Designing a helical minibinder against the 5-oxoprolinase subunit PxpB

The chemical problem at this site was to cover greasy side chains while also accommodating charged groups and exposed backbone. The surface belongs to the 5-oxoprolinase subunit PxpB from Actinomycetes, possibly a single domain of it, and combines strands with loops rich in glycine, alanine and proline. A binder that covers polar atoms there has to replace the hydrogen bonds they made with water.

Target sequence: MIEHDCGDRALLVEFENLAETMAWHRALAASAIDDVEDLVPAARTILVRHTGNRDRVVSWVRSTEPADVDAMSDAEPVVVPVTYDGEDLGDVADATGMSAHEVISAHTEQTWTVAFGGFAPGFGYLVGTTDRLHVPRRTTPRTTVPAGSVGLAGEFSGIYPRSSPGGWQLIGRTDAVLWDPQRNPPALLQPGVTVRFEAR

Starting binder sequence: MPFDQRLFDLIIEALDRLPPSDEAYQMLRAILNRSLFHYDIRGEPPTPEEIRQELGMSPDTLESELRDIIRRR

The predicted pose of the binder on its target:
Amino acid sequence: MIEHDCGDRALLVEFENLAETMAWHRALAASAIDDVEDLVPAARTILVRHTGNRDRVVSWVRSTEPADVDAMSDAEPVVVPVTYDGEDLGDVADATGMSAHEVISAHTEQTWTVAFGGFAPGFGYLVGTTDRLHVPRRTTPRTTVPAGSVGLAGEFSGIYPRSSPGGWQLIGRTDAVLWDPQRNPPALLQPGVTVRFEAR
Amino acid sequence: MPFDQRLFDLIIEALDRLPPSDEAYQMLRAILNRSLFHYDIRGEPPTPEEIRQELGMSPDTLESELRDIIRRR
């Protein structure tokens, strides 16, 4: 773990990999001191926004023990219904050595965890329990990916909360509302939330 | 450093003026996440052109929007 200052109001903490980052984010979030305004996790870093007492924040980070990544939340997973008619479903099947039906089963049978947000409000990078669906991004990104598109890229699954360009392999679509400004919280998916996909 | 320091300081100041439930707060947080992800993959922050392509606005326009948020508070 490596610590960097990002000005007077933030500390950047770097880790070796995603699993370590997720374990540390869980532990830091559970034990956050009053000086901490926000924790912004990414793939191998966590940005700690704070009120300016750098030494207290650094001492807190250094005294925190990372959470056991095998510990499962008792919270009920978010269920996301999916129509598996994505344009890239066949290409994913070919890349993984599966049938299209087997790809769908592998996607629905896993419990997915939101590792971190980003890209757009409501988007979460979902990590599964196996590596069966690890596929590369498309070599040529689409100019427009519709809102609700369900995709795969690298070790992640995700759902596009709005229409945007993108290179993720599209396996399906959902009507789930990922971002609703009248909801509290507005985002359906936040780090640590678990997700189960259901075929329709 | 995963950020241009001037732009980062403006984002942090704008976030201090916004409630987390505000869409602008979450947009700025997503910008931070994108910059962190670039840093995690490449070891350096996104270039001005990458910011423009990803956000649909120039760094100068982003700076102007941030200053407007700060001024309104």

All structures and changes in binding described here were computed, and none was confirmed by measurement.

In the starting model, the binder's first helix lay against the target's Cys6, Arg9, Leu47 and Arg49. Its second helix made most of the contacts, reaching both the target's stretch from Asp38 to Thr45 and the region from Phe116 to Pro121. Each step applied one or more mutations to the running best and was judged against it.

1. The R29K variant looked like a worse binder than the running best in the prediction. In the binder's second helix, Arg29 had formed a salt bridge with the target's Asp38, rested against Asp38 and Val40, and hydrogen-bonded to the backbone of Leu39. Lysine kept only the salt bridge. Positive charge alone was apparently not enough: arginine's flat guanidinium group can donate hydrogen bonds in several directions while lying against a surface, which lysine's small amino group does less well. Arg29 stayed.

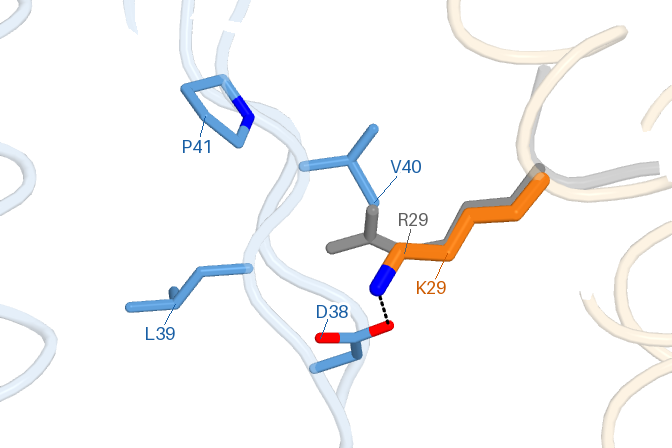
R29K beside the target's Asp38, Leu39, Val40 and Pro41, with the old side chain in gray, the new one in orange and target residues in blue. Only one of the repeated predictions is pictured each time, with dashes for its possible hydrogen bonds; the description keeps to bonds found in a majority of the models.

2. In the R34G variant, predicted recognition of the target was improved over the running best. The binder's Arg34, also in the second helix, had lain against the target's Phe119 and hydrogen-bonded to its backbone, whereas glycine only grazed Gly118 and Phe119. Nearby, the binder's Ala30 gained contact with the target's Pro121, Asn33 with Val40, and Asp40 with the backbone of Thr45. The binder's Glu23 lost its salt bridge to Arg162, and its Tyr25 lost a hydrogen bond to Asp38. Removing a long side chain may have let the helix settle more snugly, outweighing those losses and glycine's usual cost to helix stability. R34G was carried forward.

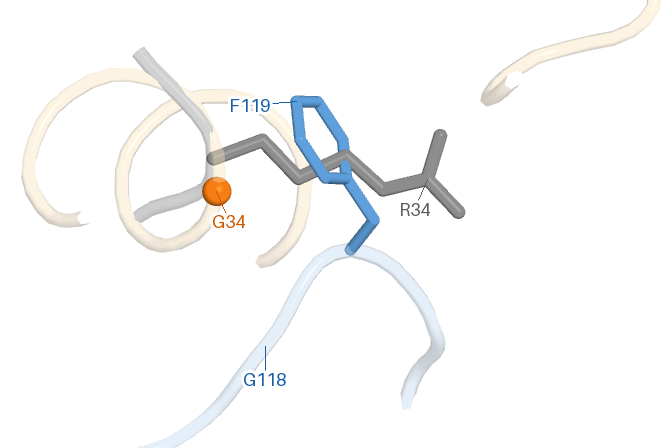
R34G next to the target's Gly118 and Phe119.

3. Consider A24I, which tended to leave predicted binding alone. Neither alanine nor isoleucine at this position, early in the binder's second helix, made lasting contact with the target. The extra hydrophobic bulk presumably had nothing on the target to cover, and Ala24 was retained.

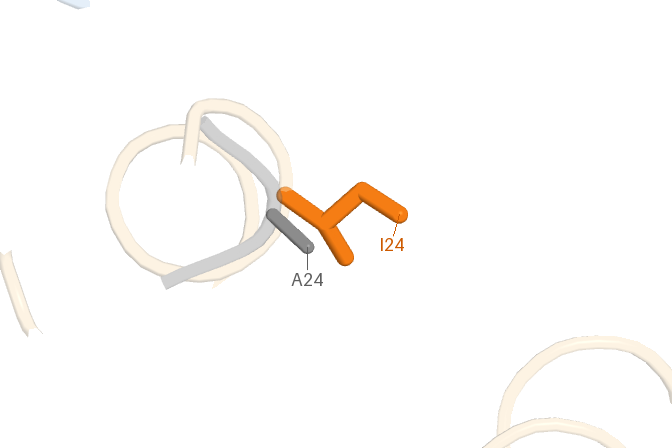
A24I, with no target residue close enough to be drawn.

4. On the matter of F37V, predicted binding improved. The binder's Phe37, late in the second helix, had touched the target's Ala43, Phe116 and Tyr125. Valine kept both aromatic partners and traded Ala43 for Ala42. The binder's Leu32 also reached the target's Leu47, and its Asn33 gained a hydrogen bond to the backbone of Gly117, while its Pro2, Phe3 and Phe8 gave up some packing. A compact hydrophobic side chain seemed sufficient for this patch, and may have let neighboring residues fit better. F37V joined the running best.

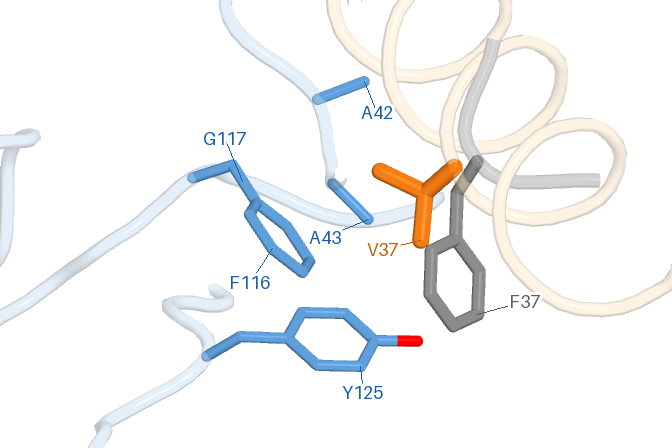
F37V among the target's Ala42, Ala43, Phe116, Gly117 and Tyr125.

5. The variant combining Q26I, S35F and L66I looked like a better binder than the running best in the model. In the binder's second helix, Gln26 had touched the target's Trp179, and isoleucine spanned both Trp179 and Pro121. The binder's Ser35 had hardly reached the target's Phe119, whereas phenylalanine lay against it. Position 66, in the fourth helix, stayed clear of the target, and the binder's Arg29 picked up contact with Val40. Placing nonpolar side chains against rings plausibly helped, but the mutations came together, so none could be credited alone. All three were kept.

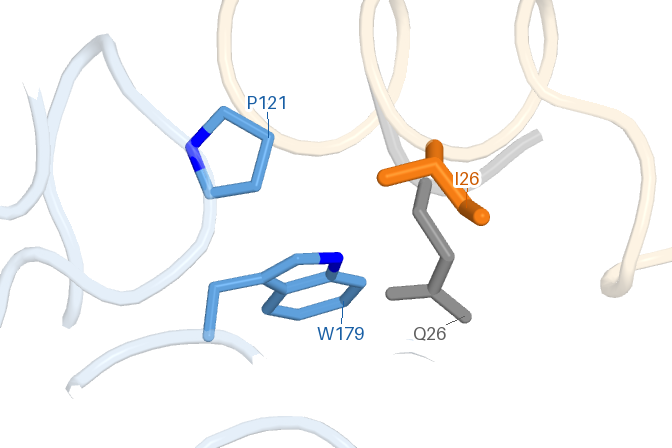
Q26I beside the target's Pro121 and Trp179.

6. In the M27E variant, computed recognition of the target was about equal to that of the running best. The binder's Met27, in the second helix, had rested on the target's Pro121. Glutamate preserved that contact and added a salt bridge to Arg162. An ion pair often repays little more than the cost of stripping water from its charges, which may explain why the new interaction brought no clear gain. Met27 remained.

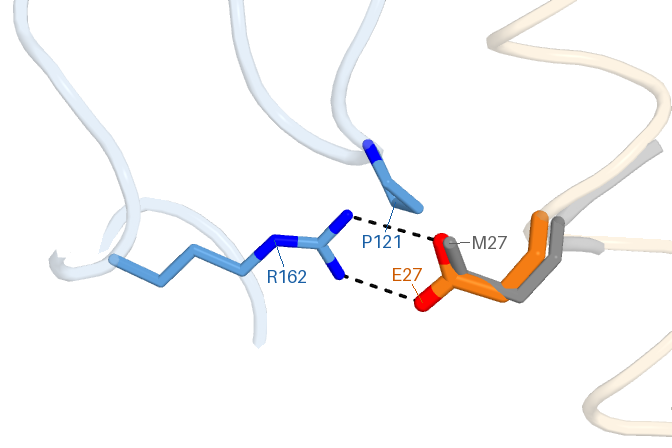
M27E near the target's Pro121 and Arg162.

7. Consider F8A, A30K and L36M, which together worsened predicted binding severely. The variant could not be placed reliably on the target, so its new contacts were unknown. Beforehand, the binder's Phe8 in the first helix had covered the target's Cys6 and Leu47. In the second helix, Ala30 had sat against Ala120 and Pro121, and Leu36 against Val40 and Leu47. Losing a ring, forcing a long charged chain into a close nonpolar contact, or swapping leucine for a more flexible residue could each have contributed. The set was dropped.

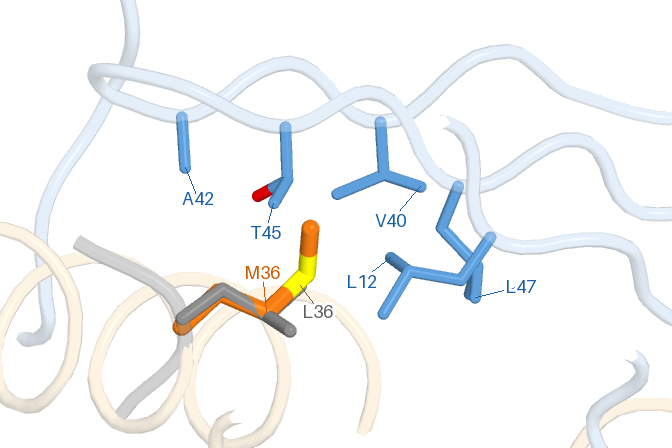
L36M with the target's Leu12, Val40, Ala42, Thr45 and Leu47.

8. On the matter of P20K, N33Q and R52Q, predicted binding was essentially unaffected. Lysine at binder position 20, in a loop, hydrogen-bonded to the backbone of the target's Glu37, where proline had made no steady contact. Gln33 kept Asn33's packing on the target's Val40 and Gly117 and its hydrogen bond to the Pro41 backbone, but lost the bond to Gly117. Position 52, in the third helix, stayed off the target, although the binder's Gln53 now touched Pro141. The binder's Asp16 was no longer close to the like-charged Glu37, and its Arg29 left Val40. Small gains and losses may have cancelled, and none of these mutations was kept.

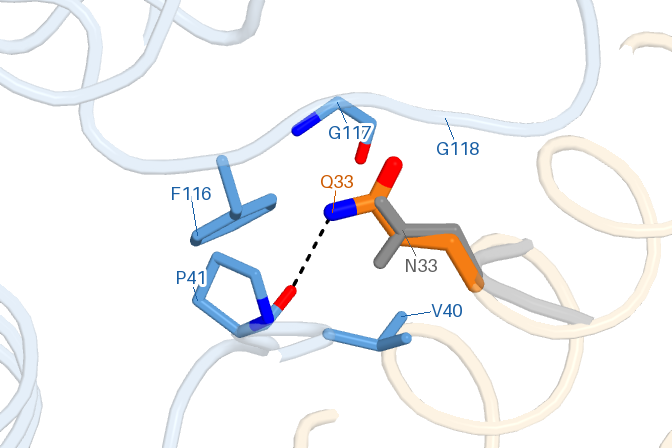
N33Q amid the target's Val40, Pro41, Phe116, Gly117 and Gly118.

9. The N33Q variant, now on its own, looked like neither a better nor a worse binder than the running best in the prediction. Again the glutamine held the hydrogen bond to the target's Pro41 backbone and gave up the one to Gly117. The binder's Tyr25 regained its bond to the target's Asp38, while Arg29 slipped off Val40. The position evidently tolerated either amide, which suggested that the Gly117 bond was replaceable. Asn33 stayed.

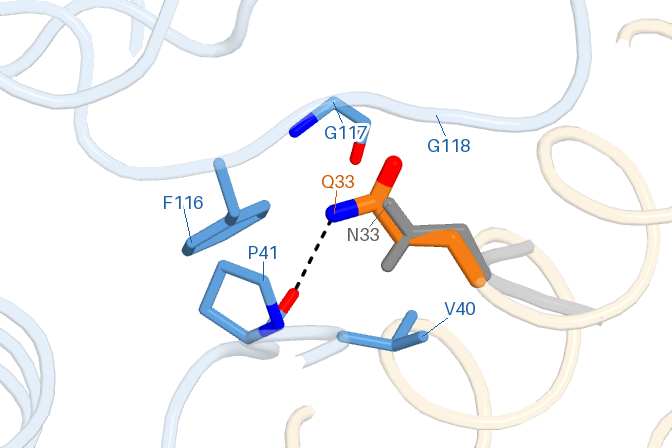
N33Q as a single mutation, near the target's Val40, Pro41 and Gly117.

10. In the variant carrying F8V, R29L and D40K, predicted recognition of the target was far poorer than in the running best. No dependable bound arrangement emerged. The mutations removed the binder's ring from the target's Cys6 and Leu47, and its arginine from Asp38 and Leu39. They also reversed the charge of the binder's Asp40, late in the second helix, which had nestled against the target's Ala43, Arg44 and Thr45, hydrogen-bonding to their backbone and to the Thr45 side chain. Step 1 made the loss of arginine a suspect, but the damage could not be apportioned. All three were discarded.

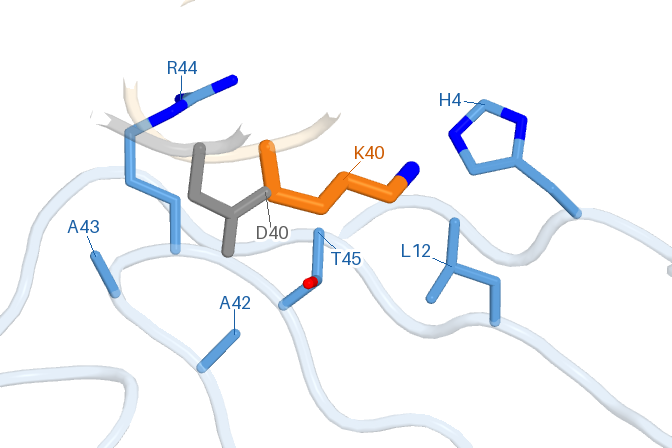
D40K, laid onto the earlier design's pose, with the target's Ala42, Ala43, Arg44 and Thr45.

11. Consider I11M, which left computed binding much as it was. This position in the binder's first helix had no sustained contact with the target as either residue. The binder's Arg29 lost some packing against the target's Asp38, with no evident consequence. Exchanging one hydrophobic side chain for another away from the interface seemed to matter little, and Ile11 was retained.

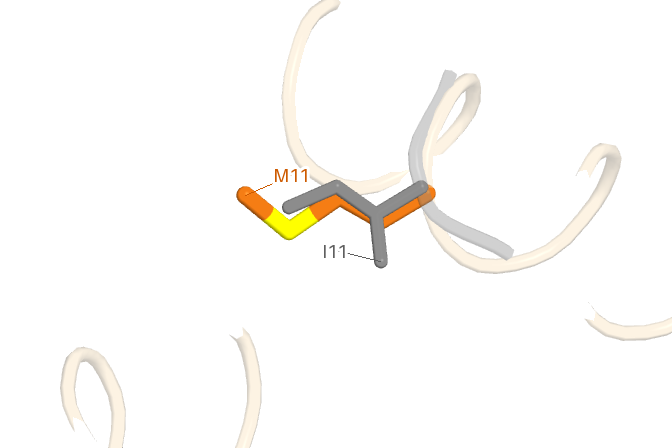
I11M, with no target residue near enough to be shown.

12. On the matter of D40R, predicted binding suffered badly. The binder's aspartate had been held by the target's loop from Ala43 to Thr45. Arginine lost all of those contacts and formed a salt bridge with the target's Glu14 instead. The binder shifted on the target, and its Arg29 lost packing against Asp38. A short carboxylate is well suited to accepting hydrogen bonds from a loop's backbone NH groups, a job that a long, positive donor cannot do. This single mutation pointed to Asp40 as an anchor, and suggested that D40K could have accounted for much of step 10. Asp40 stayed.

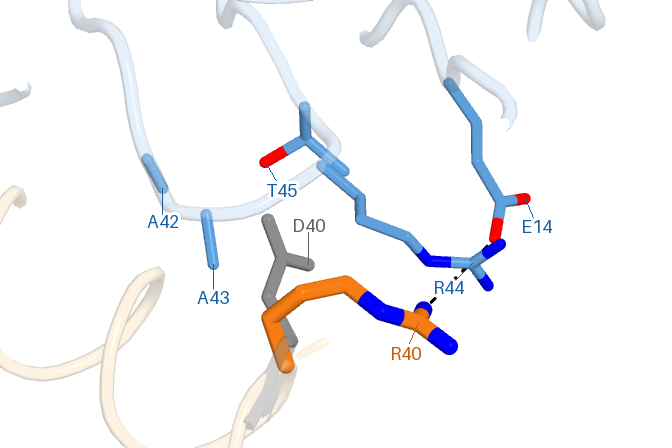
D40R with the target's Glu14, Ala42, Ala43, Arg44 and Thr45.

13. The I12K variant looked like neither a better nor a worse binder than the running best in the model. In the binder's first helix, Ile12 had leaned on the target's Arg49. Lysine instead lay against Cys6 and hydrogen-bonded to its backbone. One modest contact appeared to substitute for another, and the mutation was not adopted.

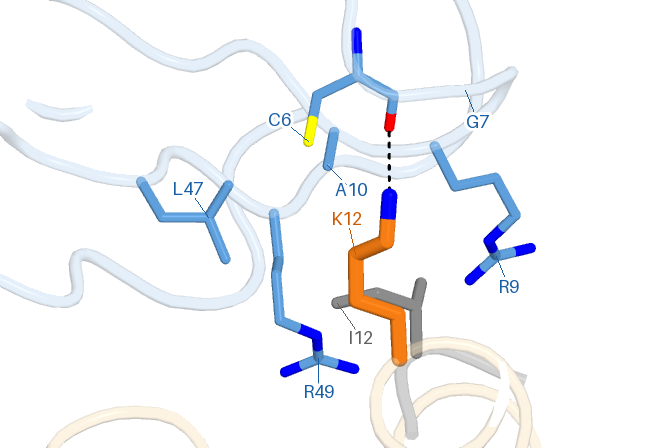
I12K near the target's Cys6, Arg9, Leu47 and Arg49.

14. In the variant carrying F8Y, A30F and V37L, computed recognition of the target was far poorer than in the running best. The binder's Tyr8 kept the packing on the target's Cys6 and Leu47 and added a hydrogen bond to the Cys6 backbone. Phe30 retained Ala120 and Pro121 and also reached Trp179. Leu37 held Phe116 and Tyr125 but lost Ala42. Elsewhere, the binder's Ile26 came off the target's Pro121, and its Arg42 moved away from the like-charged Arg137. These contacts did not explain so large a drop. Crowding was possible, since every substitution added bulk, but no single mutation could be blamed. The set was rejected.

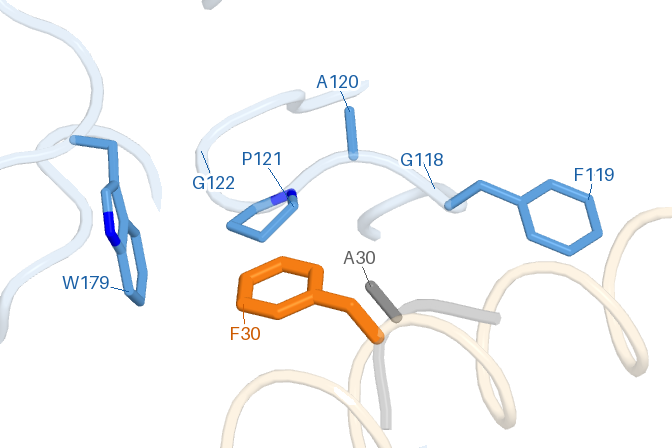
A30F beside the target's Phe119, Ala120, Pro121 and Trp179.

15. Consider I41M, which tended to leave predicted binding alone. The binder's Ile41, near the end of the second helix, had only brushed the target's Ala43, Phe116 and Phe156. Methionine reached farther and settled against Phe116, Tyr125 and Phe156. Its flexible chain suits aromatic surfaces, but the cost of ordering that chain may have offset the added contact. Ile41 remained.

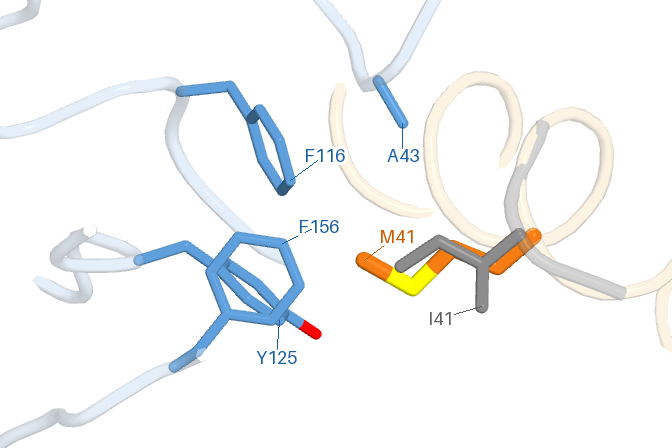
I41M with the target's Ala43, Phe116, Tyr125 and Phe156.

The best design overall was the one reached in step 5, carrying Q26I, R34G, S35F, F37V and L66I. It was predicted to bind far better than the starting design, with a confidently modelled interface in which the binder's third helix also met the target's Phe119 through Glu54 and Leu55.

Final binder sequence: MPFDQRLFDLIIEALDRLPPSDEAYIMLRAILNGFLVHYDIRGEPPTPEEIRQELGMSPDTLESEIRDIIRRR

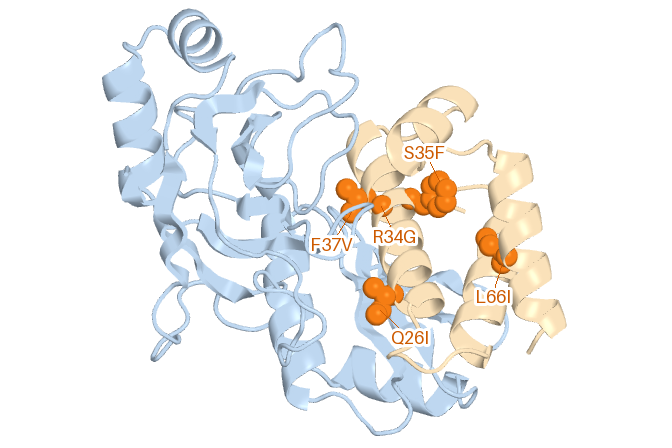
The whole final complex, with the target in pale blue, the binder in pale orange and the side chains that differ from the start as orange spheres.

For this target, the predictions favored a helix held by well-matched polar side chains. The clearest were an aspartate at binder position 40, facing the target's Ala43 to Thr45 loop, and an arginine at position 29, engaging Asp38 and the Leu39 backbone. Either asparagine or glutamine served at position 33, against the Pro41 backbone. Between these, the predictions preferred less bulk: glycine over arginine at position 34, beside the target's Gly118 and Phe119, and valine over phenylalanine at position 37, against Phe116 and Tyr125.

Nonpolar cover was favored around that core, with isoleucine at binder position 26 on the target's Pro121 and Trp179 and phenylalanine at position 35 on Phe119, though these were only tried together. The binder's Phe8, Ala30 and Leu36 also sat on nonpolar patches and seemed prudent to keep, although they were changed only in combinations, all of which fared far worse. The predictions argued against a positive charge at position 40 and against lysine in place of Arg29, and they gave no clear reward for an extra salt bridge at position 27, more packing at position 41, or hydrophobic swaps away from the interface.